The starting design is an 84-residue minibinder aimed at the phosphatidylglycerol/phosphatidylinositol transfer protein from leotiomyceta. Every structure and outcome here is computed, and none rests on a binding measurement.

Target sequence: MKVSTSLLALFLSSLVAAEGLSFNPFSGQKPLAGERATVPGDSPLTYCQGEHDDDLLVIEYINLDPNPPAKGQNLTIEAVGTFLEDVDNGAYVILQVKYGLIKLVNTETSLCEQVSNVNLECPIKKGKKTITKEVALPREIPPGTYTVSADAYTARPESKKLTCLEATVTFT

Starting design: SFSYFGFENFFGPPFMFQIAQNALDYYLNYRDDDDDDDDDDDDAEEALRQLLEFLRNFREIYSGSNSDEVRDYVDDLLDALDSL

Backbone model:
């Protein structure tokens, strides 16, 4: 199966520019409520709420071009990261897309099906990986603010955390 | 045809039907989940407003090859929401 590229593209296209929408004005040290560590690179990505020190995928950087992404245009994604363990078949990603308070997408998908689009194969061998992907953003994206998250785990039942990434994107 | 290459039909009939159904489900669950608390009532009203905004804006901007079918589907959803 070629990846459900609609979901992947929606996920990737929504990882854009919350730079004008900073939660950091709170400045409070409330790990549960406020501060999410930024992902290195030219992107609006943060790690999801909580600790990420035990993540098995260590991200060196993720760059988006353009940043912010623009509907109806191509988005180039460059990402470099290191897998601390081999990742077998059965690894999965929980994708969530919200429009304001409304969950538009909440689905589980196979990580190994997704990575075939970026010249990776499962089992993904431990070590550094570099991906470059170009996706076409649709023109028909309703205006508004979207929150996208991808929460990735190794195969069940261990379900060790690979990474959890989140971004808030506004389209006009 | 070329949906693999272009992604241009993210909001075509199969995908739009799924998104709209998901959005309606989450609004209804969000509305039902709260005890009677004034802030919760405001959140449910805001969720409905956001759902209507999303559907109306999508209806207006969608220009795919089956736009009449998509608009009719969205109109049916909007009518159903008016009955809530």
């Amino acid at each position: 199966m070629k990846v459900s590229t609609s979901l992947l593209a929606l996920f990737l296209s929504s990882l854009v520019a919350a730079e004008g929408l900073s939660f950091n004005p709170f400045s409070g040290q409330k790990p549960l409520a406020g501060e999410r560590a930024t992902v290195p690179g030219d992107s609006p990505l943060t790690y999801c709420q909580g600790e990420h020190d035990d993540d098995l995928l260590v991200i060196e950087y993720i760059n988006l071009d353009p940043n912010p992404p623009a509907k109806g245009q191509n988005l180039t994604i460059e990402a470099v990261g290191t897998f601390l363990e081999d990742v077998d078949n059965g690894a999965y990603v929980i994708l969530q897309v919200k429009y304001g308070l409304i969950k538009l997408v909440n689905t589980e998908t196979s990580l190994c099906e997704q990575v075939s689009n970026v010249n990776l194969e499962c089992p993904i061998k431990k070590g550094k990986k570099t991906i470059t992907k170009e996706v076409a953003l649709p023109r028909e994206i309703p205006p508004g603010t979207y929150t996208v998250s991808a929460d990735a785990y190794t195969a069940r039942p261990e379900s060790k955390k690979l990474t959890c990434l989140e971004a808030t994107v506004t389209f006009t | 045809s070329f949906s693999y290459f272009g992604f241009e039909n993210f909001f075509g009939p199969p995908f739009m039907f799924q998104i709209a159904q998901n959005a309606l489900d989450y609004y209804l669950n969000y509305r039902d989940d709260d005890d009677d608390d004034d802030d919760d009532d405001d959140d449910a009203e805001e969720a409905l407003r956001q759902l209507l905004e999303f559907l109306r804006n999508f209806r207006e901007i969608y220009s795919g090859s089956n736009s009449d079918e998509v608009r009719d589907y969205v109109d049916d959803l909007l009518d159903a929401l008016d009955s809530l």

The binder's first two helices meet the target's Y99 to L104 stretch, and the second also lies against target E140 to P143. Binder F54 sits between these patches, while the binder's N-terminal loop touches target K2, V135 and I141. Each trial is compared with the parent sequence, the best design so far.

Q: Binder F7 rests on target V135, and binder F54 on target Y99, L104, P142 and Y146. What does F7Y+F54E do?

A: It ranks far lower, and the binder cannot be reliably placed. Putting a charge into a hydrophobic patch at position 54 is the likelier cause.

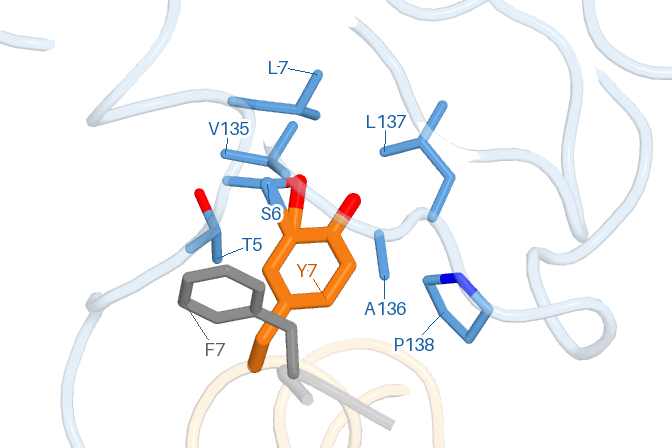
F7Y near target V135 and A136, with the old side chain gray, the new one orange and target residues blue. These views use one predicted model apiece and draw its polar contacts as dashes; only those that persist from model to model count as bonds in the text.

Q: Binder F11 contacts target I141, and binder Y30 grazes target L101. How does F11V+Y30W fare?

A: It is predicted to be neutral. The binder shifts, V11 loses steady contact and W30 settles against L101, so loss and gain may cancel.

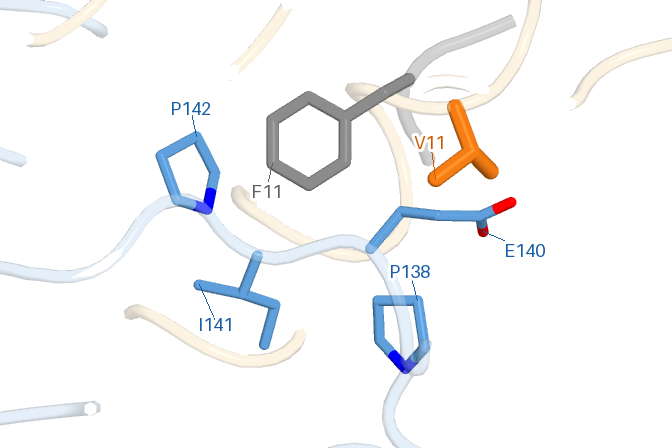
F11V beside target P138, I141 and P142.

Q: What about F7A+F58I, replacing binder rings that touch target V135 and P142, respectively?

A: This is a better predicted binder and becomes the parent sequence. A7 has no lasting contact and I58 only brushes P142. In the shifted pose, binder N57 gains hydrogen bonds to target Y99 and the P143 backbone, though binder S63 loses its bond to target E140. Smaller side chains may let helix 2 seat better.

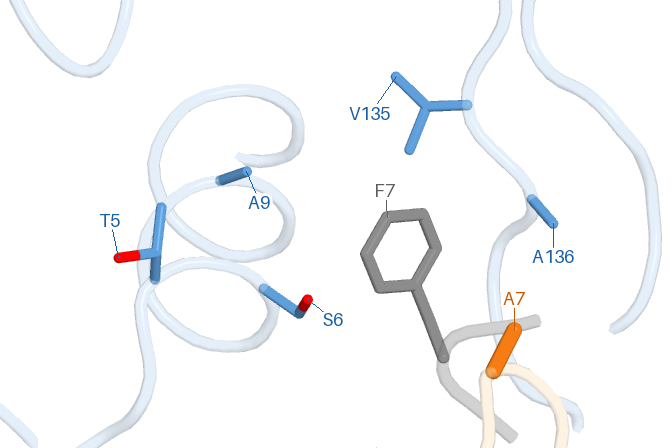
F7A near target S6, V135 and A136.

Q: Binder E46 and Q50 both touch target L101, and Q50 also meets target G100 and bonds to the L101 backbone. What follows from E46I+Q50D?

A: The ranking holds about level. I46 still touches L101, and the shorter D50 keeps the G100 contact and the hydrogen bond, which may be what counts here.

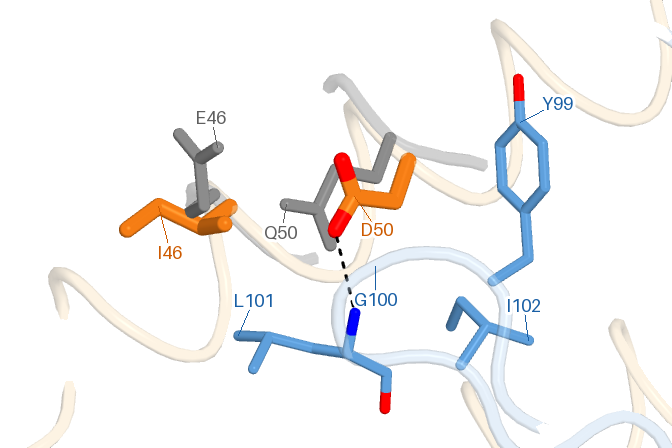
Q50D and E46I by target G100 and L101.

Q: Binder N22 hydrogen-bonds to the backbone of target L104, as binder Q50 does to that of L101. How does N22L+Q50E compare?

A: It is a far poorer predicted binder, with no trustworthy pose. Leucine's side chain cannot hydrogen-bond, a plausible cause, although E50 may contribute.

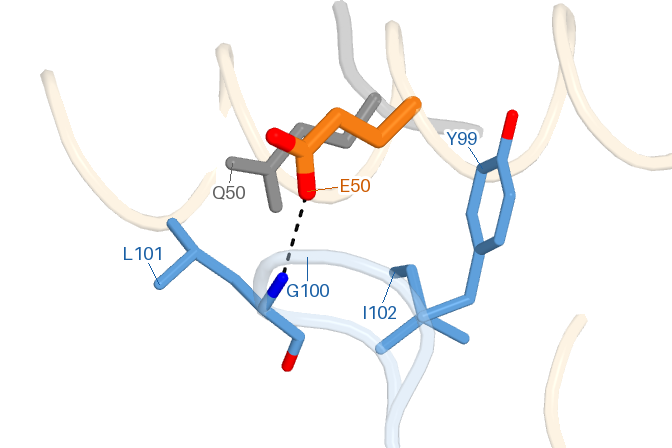
Q50E by target G100 and L101.

Q: Binder D43 skims target L101, binder N57 bonds to target Y99 and P143, and binder I61 covers target E140 to P142. What happens with D43S+N57H+I61Y?

A: The set is predicted to be strongly deleterious, leaving the binder's position uncertain. The new rings may crowd the target's proline loop and disrupt the bonds N57 made.

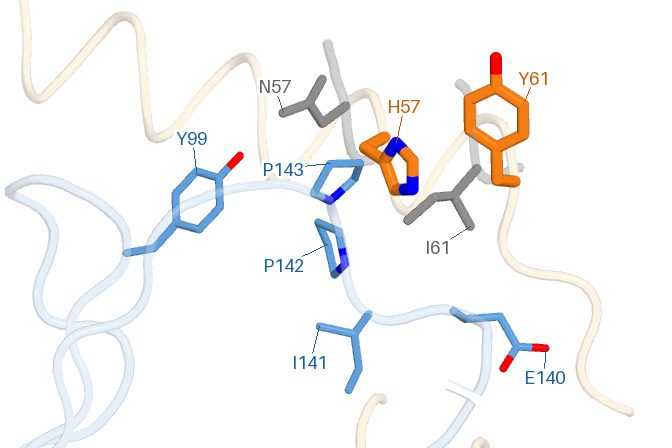
N57H and I61Y with target Y99 and E140 to P143.

Q: Binder N22 bonds to the target's L104 backbone, and binder F54 fills the patch around target Y99 and P142. What is the effect of N22M+F54M?

A: The design ranks much lower and has no dependable pose. Methionine offers neither an amide nor a flat ring, and either loss could be responsible.

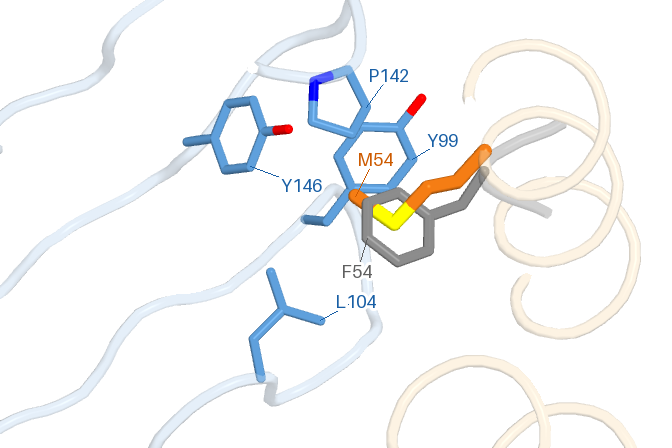
F54M among target Y99, L104, P142 and Y146.

Q: Binder D43 lightly touches target L101, while binder E53 lies against target Y99 and hydrogen-bonds to it. Where does D43L+E53K land?

A: About even with the parent sequence. L43 stays marginal, K53 hardly reaches Y99, and binder N57 loses its Y99 bond as the pose moves. These bonds to Y99 appear dispensable here.

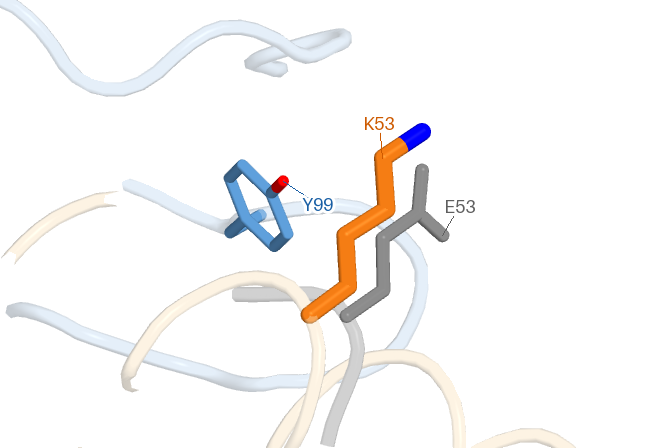
E53K beside target Y99.

Q: Binder F2 has no steady partner, and binder Y26 lies on target I102 and K103. What does F2W+Y26I bring?

A: It ranks lower. W2 finds no partner either, and I26 keeps only K103. The pose shifts, costing binder N22 its bond to target L104 and binder E53 its hold on target Y99, which may explain the drop.

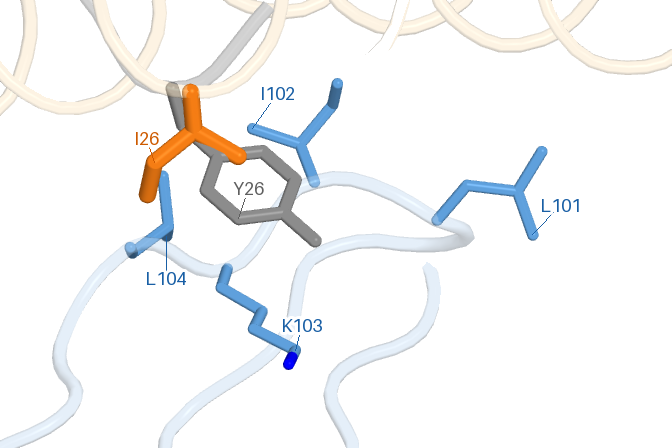
Y26I near target I102, K103 and L104.

Q: Binder F54, N57 and I61 line the face of helix 2 that meets target Y99 and E140 to P143. How does F54R+N57Y+I61Y perform?

A: It is a much poorer predicted binder that cannot be confidently positioned. A charge in the hydrophobic patch and extra bulk against the prolines are both plausible reasons.

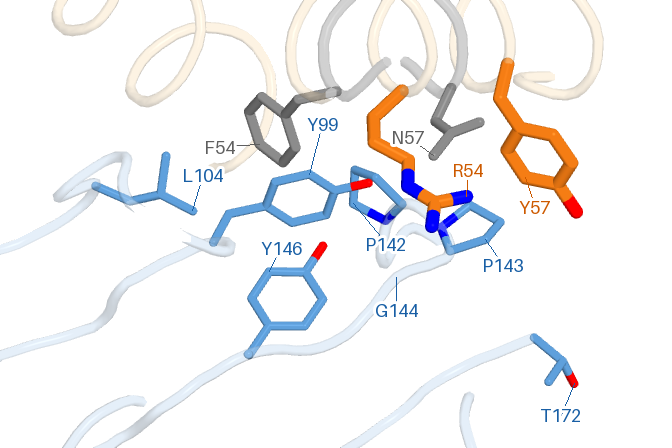
F54R and N57Y laid onto the earlier design's pose, with target Y99, L104, P142 and P143.

Q: Binder F10 touches target S6, and binder E53 bonds to target Y99. What comes of F10V+E53W?

A: The pair is predicted to be deleterious. In a shifted pose, V10 touches target S6 and L7, and W53 meets Y99 without bonding. Binder N57 loses its bonds to target Y99 and P143. Since the trial with K53 tolerated losing the Y99 bonds, the P143 bond or the ring at 10 may matter more.

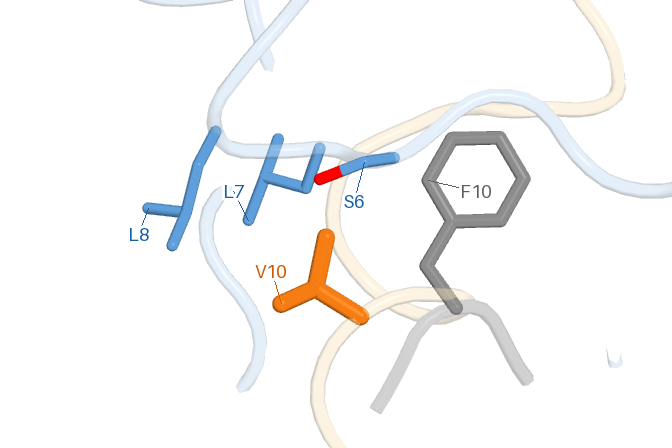
F10V by target S6, L7 and L8, with the old binder laid onto the new pose.

Q: Binder F2 lacks steady contact, binder N57 bonds to target Y99 and P143, and binder I61 spans target E140 to P142. What about F2L+N57E+I61V?

A: This ranks lower. The pose moves, L2 remains unengaged, V61 keeps only E140, and E57 touches the prolines without hydrogen bonding. Glutamate cannot donate to a backbone carbonyl as asparagine can, which may be the cost.

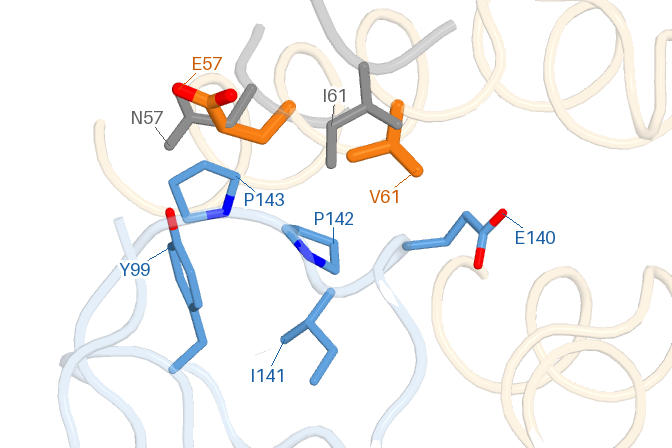
I61V and N57E with target Y99 and E140 to P143.

Q: Binder Y26 sits on target I102 and K103, binder Q50 on target G100 and L101, and binder I61 on target E140 to P142. How does Y26D+Q50D+I61V do?

A: It is predicted to be beneficial and is carried forward. D26 forms a salt bridge with K103 and bonds to its backbone. D50 keeps the L101 bond, V61 touches E140 and P142, and the shifted pose lets binder Y30 bond to the L101 backbone too. D26 is the likeliest contributor, since the other mutations appeared earlier without gain, but it is not isolated.

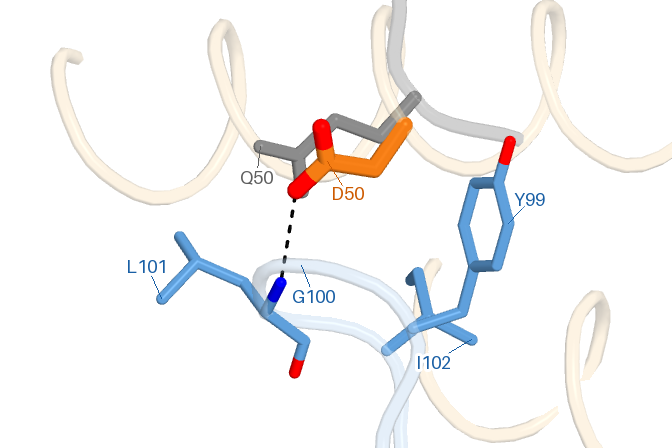
Q50D with target Y99 to I102.

Q: Neither binder A20, in helix 1, nor binder D75, in helix 3, steadily touches the target. What does A20M+D75S do?

A: It ranks higher and becomes the parent sequence. The pose shifts, but neither new residue engages the target, so contacts do not explain the gain.

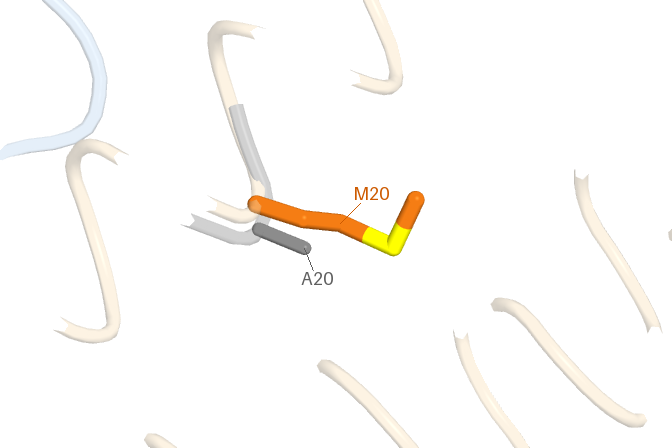
A20M, with no target residue close enough to be drawn.

Q: Binder Y4 now has no steady contact, and binder I19 rests on target L104. How does Y4P+I19R turn out?

A: It is a better predicted binder, and both mutations are kept. P4 grazes target K133, while R19 lies along target L104 and V105, probably using its long aliphatic stem. As the pose adjusts, binder A23 meets target I102 and binder S63 regains its bond to target E140, though binder F54 leaves target Y146.

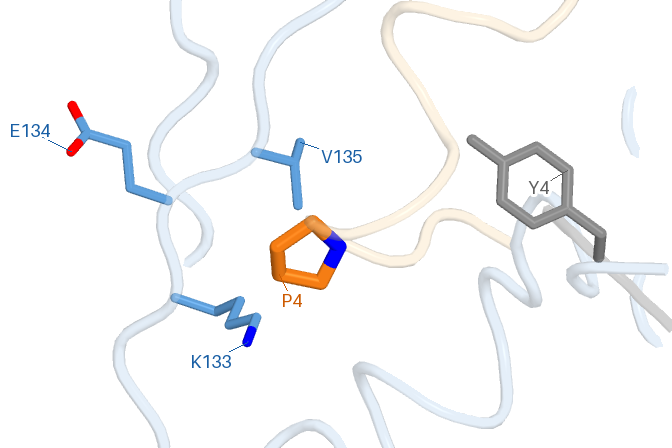
Y4P near target K133 to V135, with the old binder laid onto the new pose.

Q: Binder F10 now contacts target V97 and V105, binder R19 target L104 and V105, and binder L51 target I102. What is the result of F10M+R19E+L51F?

A: It ranks far lower. F51 still meets I102, but M10 and E19 both lose V105. The pose shifts and binder E8 loses its backbone bond to target A136. Uncovering V105 and loosening the binder's loop could both contribute.

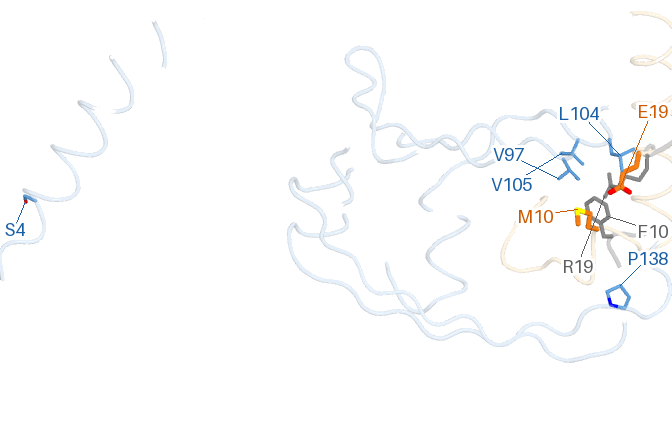
F10M and R19E with target V97, L104 and V105.

Q: Binder S3 brushes target S6, and binder E69 has no steady partner. What about S3N+E69D?

A: The pair is predicted to be deleterious. Neither new residue holds the target, but the pose moves and binder E8 again loses its bond to target A136, suggesting an indirect effect on the loop.

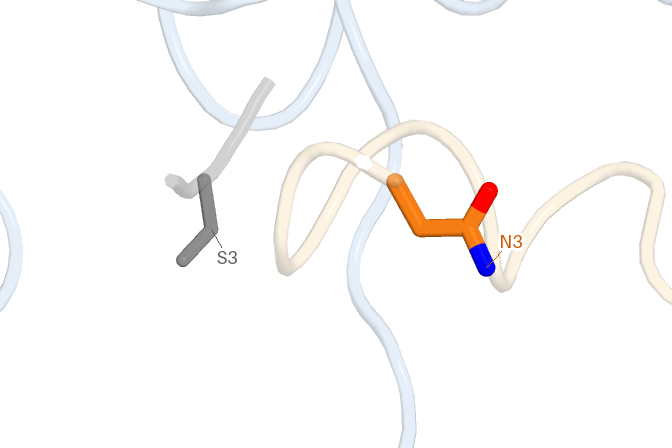
S3N with the old binder laid onto the new pose and no target residue near enough to be drawn.

Q: Binder D36 makes no steady contact, and binder A47 just reaches target L101 and I102. How does D36G+A47L compare?

A: It is a poorer predicted binder. G36 stays unengaged and L47 packs more fully against both residues, yet binder D26 loses its salt bridge to target K103 and binder R19 leaves target L104. Leucine's bulk or a helix loosened by glycine may be responsible.

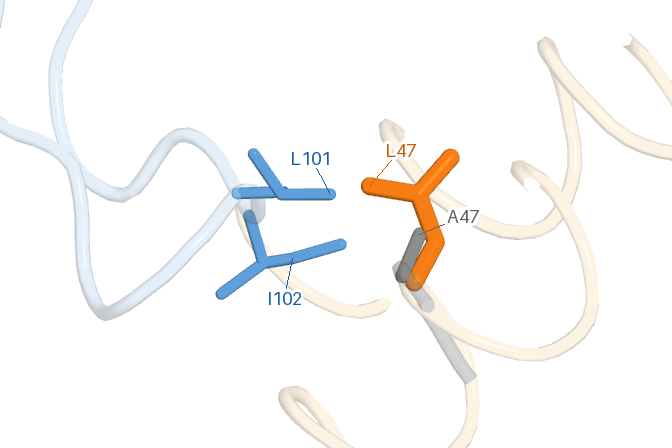
A47L beside target L101 and I102.

The best design carries F7A+F58I, Y26D+Q50D+I61V, A20M+D75S and Y4P+I19R. It ranks far higher than the start, with a confidently predicted interface.

Final design: SFSPFGAENFFGPPFMFQRMQNALDDYLNYRDDDDDDDDDDDDAEEALRDLLEFLRNIREVYSGSNSDEVRDYVSDLLDALDSL

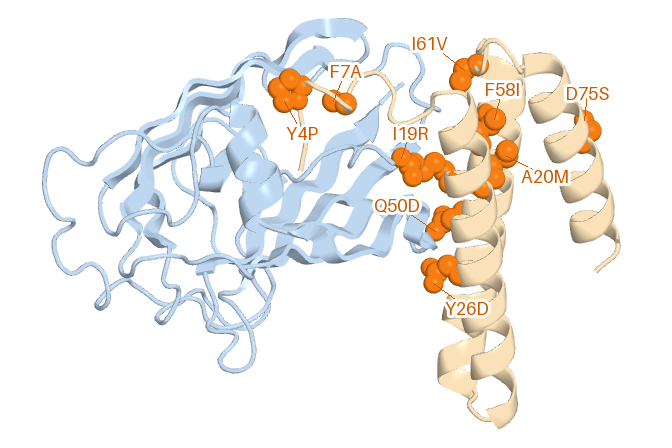
The whole final complex, with the target pale blue, the binder pale orange and side chains that differ from the start as orange spheres.

The predictions favor a binder that hydrogen-bonds along the target's L101 to L104 backbone and covers the hydrophobic surface beside it. On the binder, that means N22, Y30 and a polar residue such as aspartate at 50, with D26 opposite target K103. It also means F54 against target Y99, L104 and P142, and F10 and R19 over target V105. Near the target's prolines, the predictions favor binder N57 and aliphatic side chains at 58 and 61, while binder E8 ties the loop to target A136.

Because mutations came in groups, these preferences are inferences. The predictions argue against replacing binder F54, N22 or N57, placing tyrosine at 61, or adding bulk at 47 at the expense of neighboring contacts.